Editing a nanobody against ribonuclease VapC

The target was ribonuclease VapC from unclassified Halobacteriales.

Target sequence, possibly one domain of the protein: MKLLLDTNTLIASISEQNAAAERLLDADHDFCVALLSLMELRTVLTKKKQLEQSRVEQIIDGIAARTDVYALEREDALRAYRRQTDTLLYPIDCLLFSLADGIDAELVTFDTELQDAGAVAPGAVS

Starting nanobody, numbered sequentially like the target: QVQLVESGGGLVQVGGSLRLSCVVSGSFDSLDLLGWYRQAPGKRREMVADILGYAFTKYAGSVKGRFTISRDNAKKTSYLQMNNVKPEDTGVYYCRLLGRGDYWGQGTQVTVSS

Modelled complex:
């Protein structure tokens, strides 16, 4: 399956012992990441975990080497804008759903509000 | 500062199994990249497997499905489980840690015999 991973799933995969994330990433899927999610991860690693920039760059490069990285296109933003007017989701989440639709991927996240909106929990991926 | 010591190498028959261990002394972080590389005589050192954090693994195509990399952060140890070994798996296997610096072990010989 083609799976779009969000920032929370990335954090769980690299910094926590999380059995669901481990089983997910051990399965034979096409893992995708939004460039936006890598930028968000960079902020978490530099600001909250206080890692040196060179270490953060190595981690980001490592994830990019193991996934297909997608930048948002104008069409993704326009679809997200429409989704935002129809829901109470934050703009970033609407962008992720819109990107997932645009690349024909399932959005995978530990966030239960996003799961209620149609994303898939890491443990529910078959 | 950081030293890597490989163990578990040796002679193994084709189709057999072997587990390599790499113990890290010094600085060790759950976010460090742990890897295994190998070098056959006359060839360049090649990546076999690595693991970023707890779950982001990568394998060379030639070992995918046969080898498994894992880590035990409490013991500061990286493992390479080698199953269904083939003659082309023969070589010196090196442990790597990439974190605040780039560190390599001295290597352990694996020889696959028929």
């Amino acid at each position: 399956m083609k799976l779009l991973l969000d920032t929370n799933t990335l954090i769980a995969s690299i910094s926590e012992q999380n059995a669901a994330a481990e089983r997910l990433l051990d399965a034979d899927h096409d893992f995708c990441v939004a460039l936006l999610s890598l930028m968000e991860l960079r902020t978490v690693l530099t600001k909250k975990k206080q890692l040196e920039q060179s270490r953060v760059e190595q981690i980001i490069d490592g994830i990019a080497a193991r996934t297909d990285v997608y930048a948002l296109e104008r069409e993704d933003a326009l679809r997200a804008y429409r989704r935002q007017t129809d829901t109470l989701l934050y703009p970033i989440d609407c962008l992720l759903f819109s990107l997932a639709d645009g690349i024909d991927a399932e959005l995978v996240t530990f966030d239960t509000e996003l799961q209620d909106a149609g994303a898939v929990a890491p443990g529910a991926v078959s | 500062q950081v030293q890597l010591v490989e163990s578990g190498g040796g002679l193994v028959q084709v189709g057999g199994s072997l587990r390599l261990s790499c113990v890290v002394s010094g600085s060790f972080d759950s976010l460090d990249l742990l890897g295994w590389y190998r070098q056959a005589p006359g060839k360049r050192r090649e990546m076999v497997a690595d693991i970023l954090g707890y779950a982001f693994t990568k394998y060379a195509g030639s070992v995918k499905g046969r080898f498994t990399i894992s880590r035990d952060n409490a013991k500061k140890t990286s493992y390479l489980q080698m199953n269904n070994v083939k003659p082309e798996d023969t070589g010196v296997y090196y442990c790597r840690l990439l974190g605040r610096g780039d560190y390599w072990g001295q290597g352990t010989q694996v020889t696959v015999s028929s």

None of these binders was made or assayed, so all structures and binding effects are computed predictions.

The first trial made the edit Gly53Val in the binder's CDR2, and the mutant was predicted to bind far less avidly than the incumbent, the best design so far. Glycine had only grazed the target's Ser13 and Ile14, and with valine the binder could not be placed reliably. The loop may need either the space glycine leaves or its unusual backbone freedom.

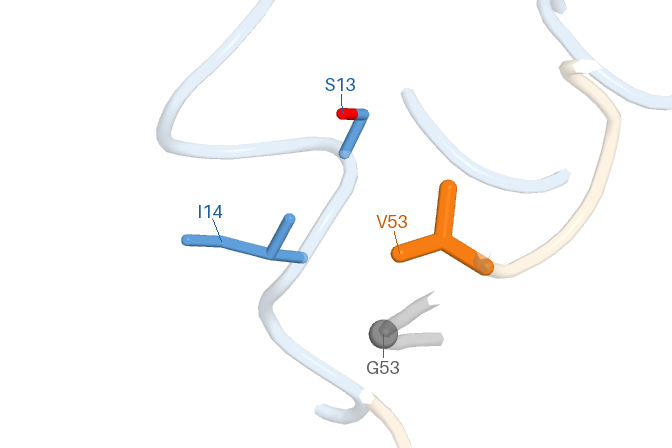
Gly53Val near the target's Ser13 and Ile14, with the old side chain in gray, the new one in orange and target residues in blue. Each close-up shows one of several predicted models, with close polar atoms joined by dashes; the text counts only contacts that most of the models share.

When Leu31Trp was applied to CDR1, predicted binding went up. Leucine had rested against the target's Ile14, Ser15, Leu51 and Ile59. Tryptophan kept these neighbors and also reached Leu45 and Lys49, probably because its broad ring covered more of this largely nonpolar patch. The backbone of the binder's Phe56 also gained a hydrogen bond to the target's Arg66. This design became the incumbent.

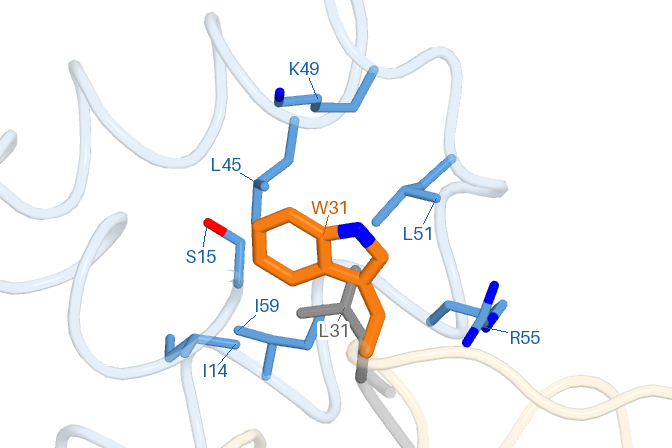
Leu31Trp among the target's Ile14, Ser15, Leu45, Lys49, Leu51 and Ile59.

Carrying Tyr54Val in CDR2, the modelled complex appeared less stable than the incumbent. Tyrosine had lain along the target's Ser15, Glu16 and Gln17, with its backbone hydrogen-bonded to those of Ser13 and Ile14. Valine kept the Ser13 bond and touched Glu22 but gave up the rest, suggesting that it was too short to cover this stretch. Tyr54 stayed.

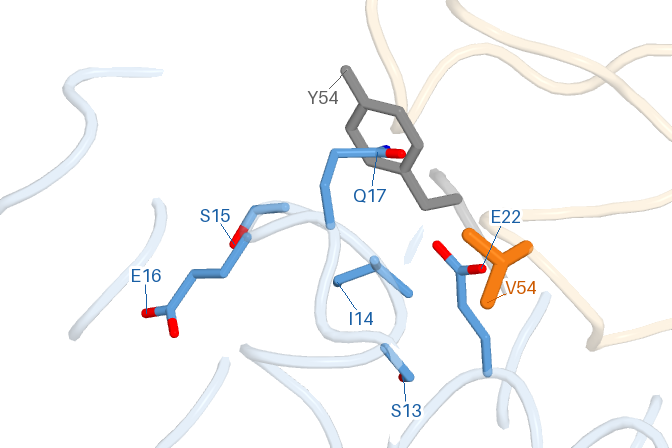
Tyr54Val beside the target's Ser13 through Gln17 and Glu22.

The Ala55Tyr mutant, altered at the next CDR2 position, was expected to bind about as well as the incumbent. Tyrosine retained alanine's contacts with the target's Glu22 and Leu25, added Gln17 and Ala21, and hydrogen-bonded to the backbone of Asn18. However, binder positions 54 and 55 both lost their backbone bonds to the target's Ser13. Gains and losses apparently cancelled, and the edit was not kept.

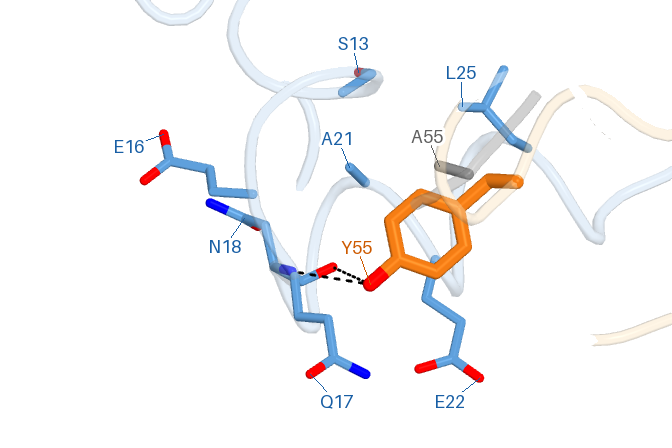
Ala55Tyr with the target's Ser13, Gln17, Asn18, Ala21, Glu22 and Leu25.

With Asp50Phe applied to CDR2, predicted binding went down. Aspartate had formed a salt bridge with the target's Arg66, whereas phenylalanine lay against Gly62. The whole binder shifted, making some new CDR1 contacts but losing the salt bridge from its Asp29 to the target's Arg55 and the contact of its Trp31 with Leu51. The cost may have come from this rearrangement as much as from the local exchange. The incumbent stood.

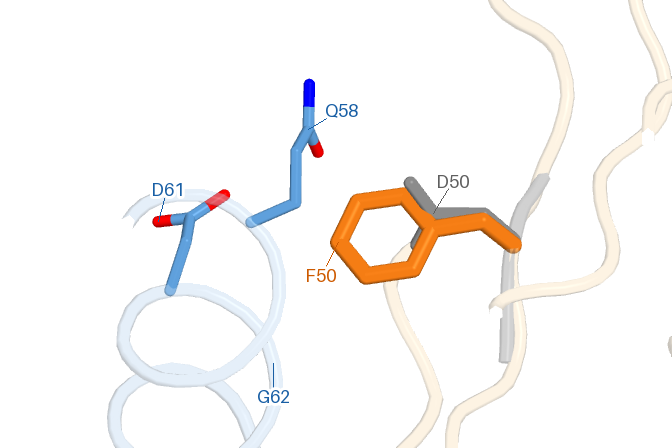
Asp50Phe near the target's Gln58, Asp61 and Gly62, with the old binder laid onto the new pose.

With Leu52Tyr in CDR2, the computed complex appeared far less stable than the incumbent. Leucine had nestled against the target's Ile14, Ile59 and Gly62, while the tyrosine version yielded no trustworthy binding arrangement. A longer, rigid ring with a polar tip probably did not fit this close nonpolar spot, and the edit was dropped.

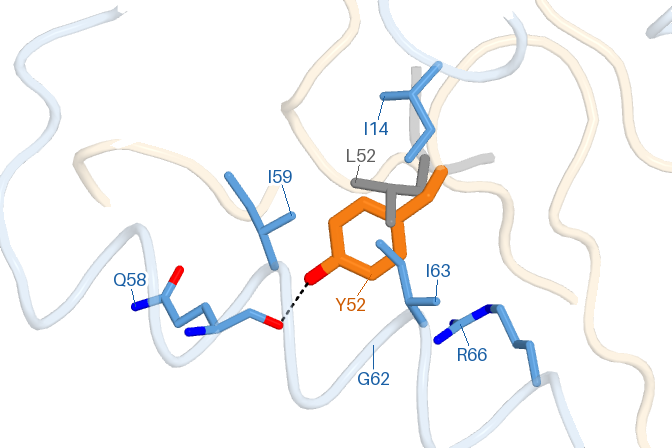
Leu52Tyr near the target's Ile14, Ile59, Gly62 and Ile63.

The Phe56Tyr mutant, also in CDR2, was predicted to bind much less avidly than the incumbent. Phenylalanine had sat among the target's Leu10, Ser13, Ile14, Leu25 and Arg66. Adding just a hydroxyl left the complex without a dependable model. A buried hydroxyl needs both room and a hydrogen-bond partner, and this greasy pocket may have offered neither. Phe56 was retained.

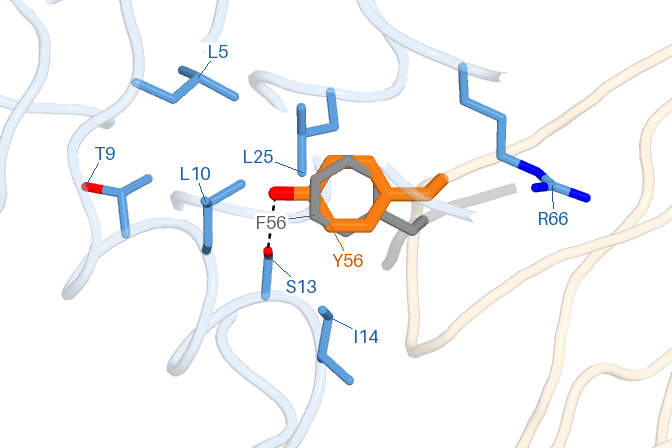
Phe56Tyr amid the target's Leu5, Leu10, Ser13, Ile14, Leu25 and Arg66.

Applying Ser30Val to CDR1 raised predicted binding. Both serine and valine touched the target's Ser15, and the binder's Tyr54 actually lost its backbone bond to Ser13, so the contacts did not explain the gain. Valine may have offered more nonpolar surface or steadied the loop next to Trp31. The design with Val30 and Trp31 became the incumbent.

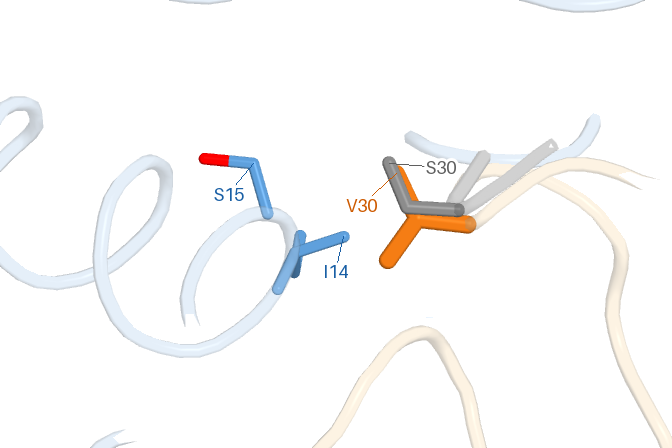
Ser30Val beside the target's Ile14 and Ser15.

Carrying Thr57Ser in CDR2, the modelled complex appeared about as stable as the incumbent. Either residue merely brushed the target's Asp26 and Arg66, so threonine's methyl group probably contributed little. The binder's Ala55 lost its backbone bond to the target's Ser13 without evident cost. The edit was not adopted.

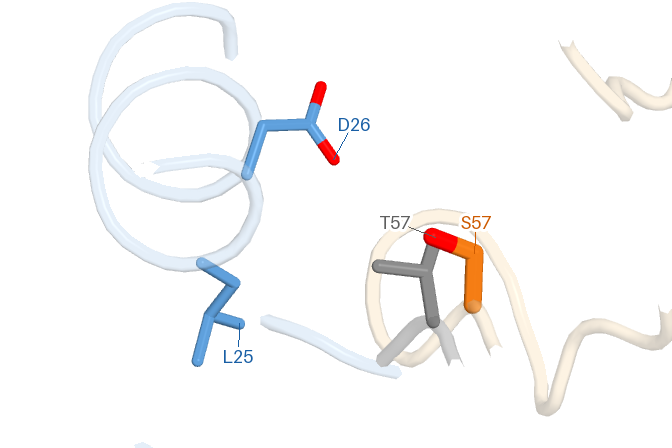
Thr57Ser near the target's Leu25 and Asp26.

The Leu33His mutant, in CDR1, was expected to bind much as the incumbent did. Leucine had hardly reached the target's Arg66, whereas histidine leaned on Gln58 and hydrogen-bonded to its backbone. Meanwhile, the binder's Leu52 lost touch with the target's Gly62, and its Phe56 and Lys58 lost interactions with Arg66. This looked like an even trade, and Leu33 remained.

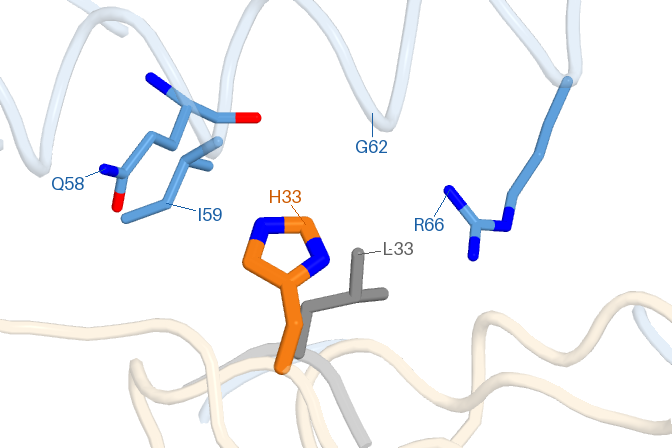
Leu33His with the target's Gln58, Ile59, Gly62 and Arg66.

When Asp29Glu was applied to CDR1, predicted binding fell. Both acids formed a salt bridge with the target's Arg55, so the contacts gave no reason for the decline. Glutamate is longer and more flexible, and may have paid more to hold the same pairing. Asp29 was kept.

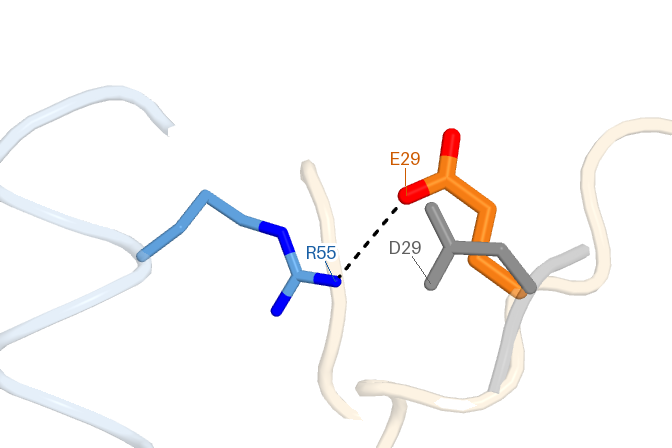
Asp29Glu facing the target's Arg55.

With Asp32Gln in CDR1, the computed complex appeared far less stable than the incumbent. Aspartate had also formed a salt bridge with the target's Arg55, but neutral glutamine made only glancing contact. The loss of charge pairing was the likely cause, and the neighboring Asp29 evidently could not make up for it. The edit was discarded.

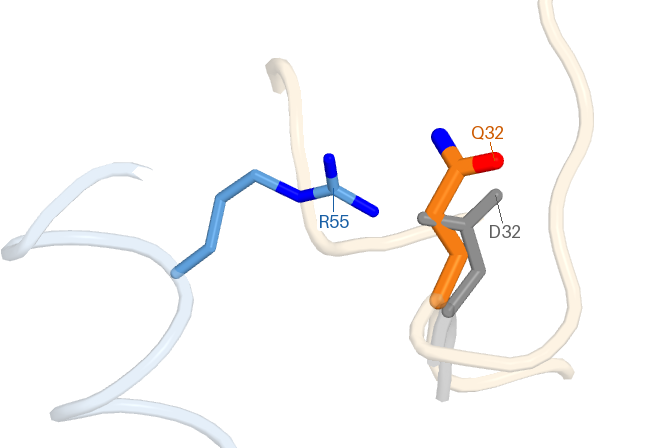
Asp32Gln facing the target's Arg55.

The Asp50Lys mutant was predicted to bind less avidly than the incumbent. The salt bridge to the target's Arg66 disappeared, and lysine found no lasting partner. The binder's Ala55 and Phe56 also lost their backbone bonds to the target. Placing a positive charge near an arginine, with no contact of its own in return, plausibly accounted for the drop. The incumbent was unchanged.

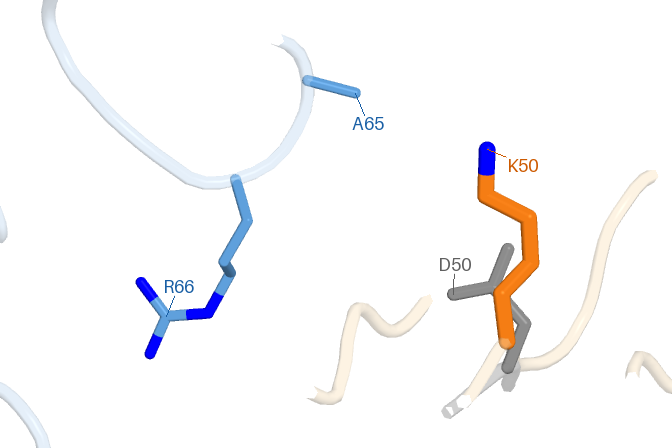
Asp50Lys near the target's Ala65 and Arg66.

Applying Gly53Ile sent predicted binding sharply down. Glycine had sat just within reach of the target's Ile14, and isoleucine, like valine before it, left the binder with no credible placement. Both results suggested that this point in CDR2 could not accept a bulky, branched side chain. Gly53 stayed.

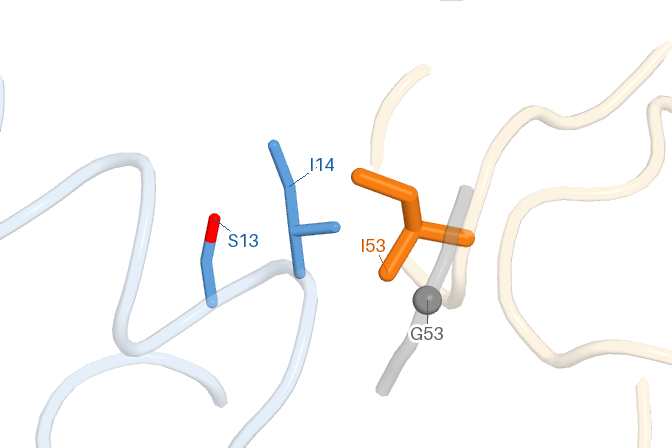
Gly53Ile near the target's Ser13 and Ile14.

Carrying Trp31Met, the modelled complex appeared much less stable than the incumbent. Methionine still touched the target's Ser15, Leu51 and Ile59 but missed Ile14, Leu45 and Lys49, and the binder's Val30 came away from Ser15. Together with the earlier leucine, this implied that nonpolar character alone was not enough, and that the patch rewarded tryptophan's breadth. Trp31 was retained.

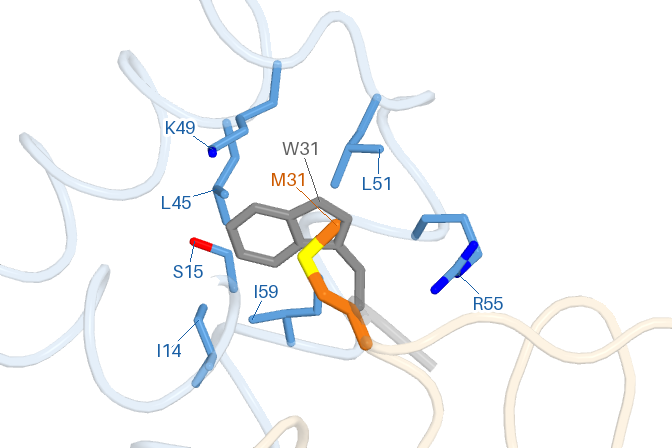
Trp31Met among the target's Ile14, Ser15, Leu45, Lys49, Leu51 and Ile59.

The Leu52Tyr mutant, now built with Val30 present, was expected to bind far less avidly than the incumbent. Leucine's fit against the target's Ile14, Ile59 and Gly62 again gave way to an uncertain pose. The repeat supported the idea that tyrosine was ill suited to this space, and the edit was set aside.

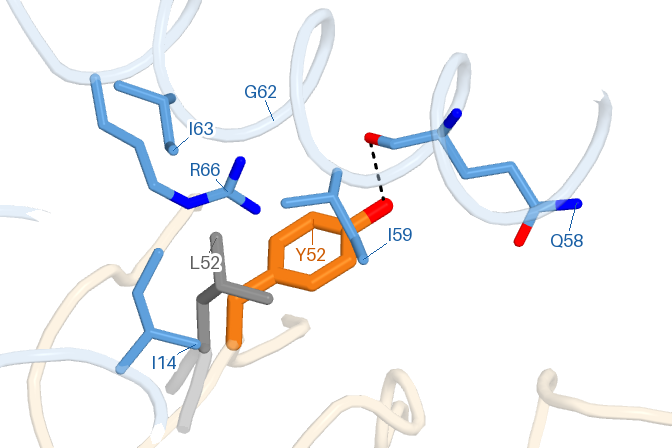
Leu52Tyr near the target's Ile14, Gln58, Ile59, Gly62 and Ile63.

When Ala55Val was applied, predicted binding dropped steeply. Valine still touched the target's Ser13, Glu22 and Leu25, but lost the Ala21 contact and the backbone bond to Ser13, while the binder's Leu52 parted from Ile14. Size alone could not explain this, since tyrosine had been tolerated, and that bond had been lost harmlessly before. Valine's branching next to the backbone may have strained the loop. Ala55 remained.

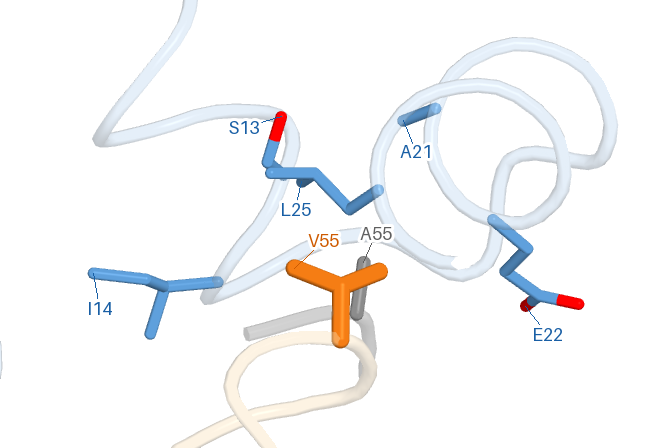
Ala55Val with the target's Ser13, Ile14, Ala21, Glu22 and Leu25.

Carrying Asp50Phe, this time alongside Val30, the computed complex appeared more stable than the incumbent. Phenylalanine traded the salt bridge with the target's Arg66 for contact with Gly62 and Ala65, small residues that leave a helix surface open to a flat ring. The binder's Leu33 now met the target's Gln58 and Ile59, and its Leu52 exchanged Gly62 for Ile63. Unlike in the earlier attempt, the pose held and Asp29 kept its salt bridge. The two backgrounds differed only at position 30, so Val30 may have helped the binder accommodate the ring. The edit was kept.

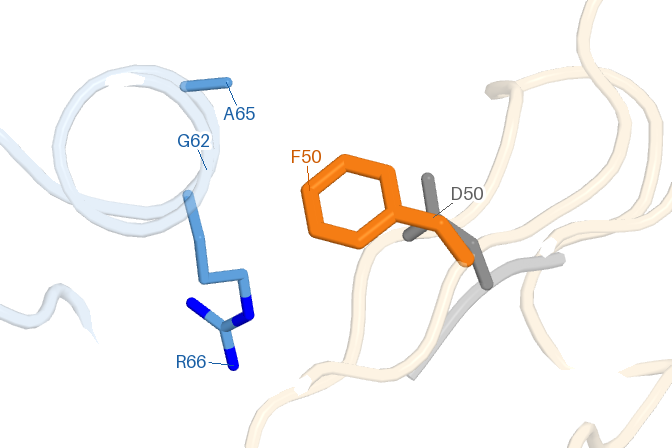
Asp50Phe with the target's Gly62, Ala65 and Arg66.

The best design overall combined Ser30Val, Leu31Trp and Asp50Phe. It was predicted to bind far better than the starting nanobody, with a confidently modelled interface.

Final sequence: QVQLVESGGGLVQVGGSLRLSCVVSGSFDVWDLLGWYRQAPGKRREMVAFILGYAFTKYAGSVKGRFTISRDNAKKTSYLQMNNVKPEDTGVYYCRLLGRGDYWGQGTQVTVSS

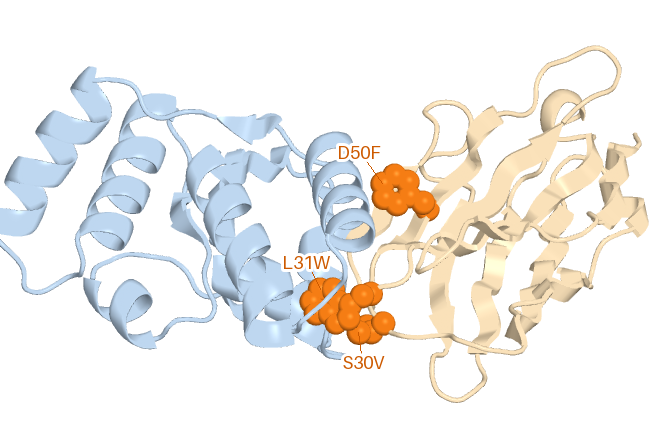
The whole final complex, with the target in pale blue, the binder in pale orange and the side chains that differ from the start as orange spheres.

Against this target, the predictions favored an interface carried by CDR1 and CDR2. In CDR1, they favored a broad aromatic ring at binder position 31, covering the target's Ile14, Leu45, Leu51 and Ile59, with valine beside it at 30. They also favored aspartates at 29 and 32 to pair with the target's Arg55.

In CDR2, they favored leucine at 52 against the target's Ile14 and Ile59, glycine at 53, tyrosine at 54 along Ser15 to Gln17, and phenylalanine at 56 in the pocket lined by Leu10, Leu25 and Ile63. Phenylalanine at 50, over the target's Gly62 and Ala65, beat aspartate only once Val30 was present, a reminder that an edit can fare differently on a new background. Binder positions 33 and 57 accepted the substitutions tried, and 55 took alanine or tyrosine.

The predictions argued against tyrosine at binder positions 52 and 56, side chains branched next to the backbone at 53, 54 and 55, a slimmer residue at 31, a longer acid at 29, loss of charge at 32 and a positive charge at 50. Added contacts were favored mainly when they extended nonpolar coverage while leaving the pose and the Arg55 salt bridges intact.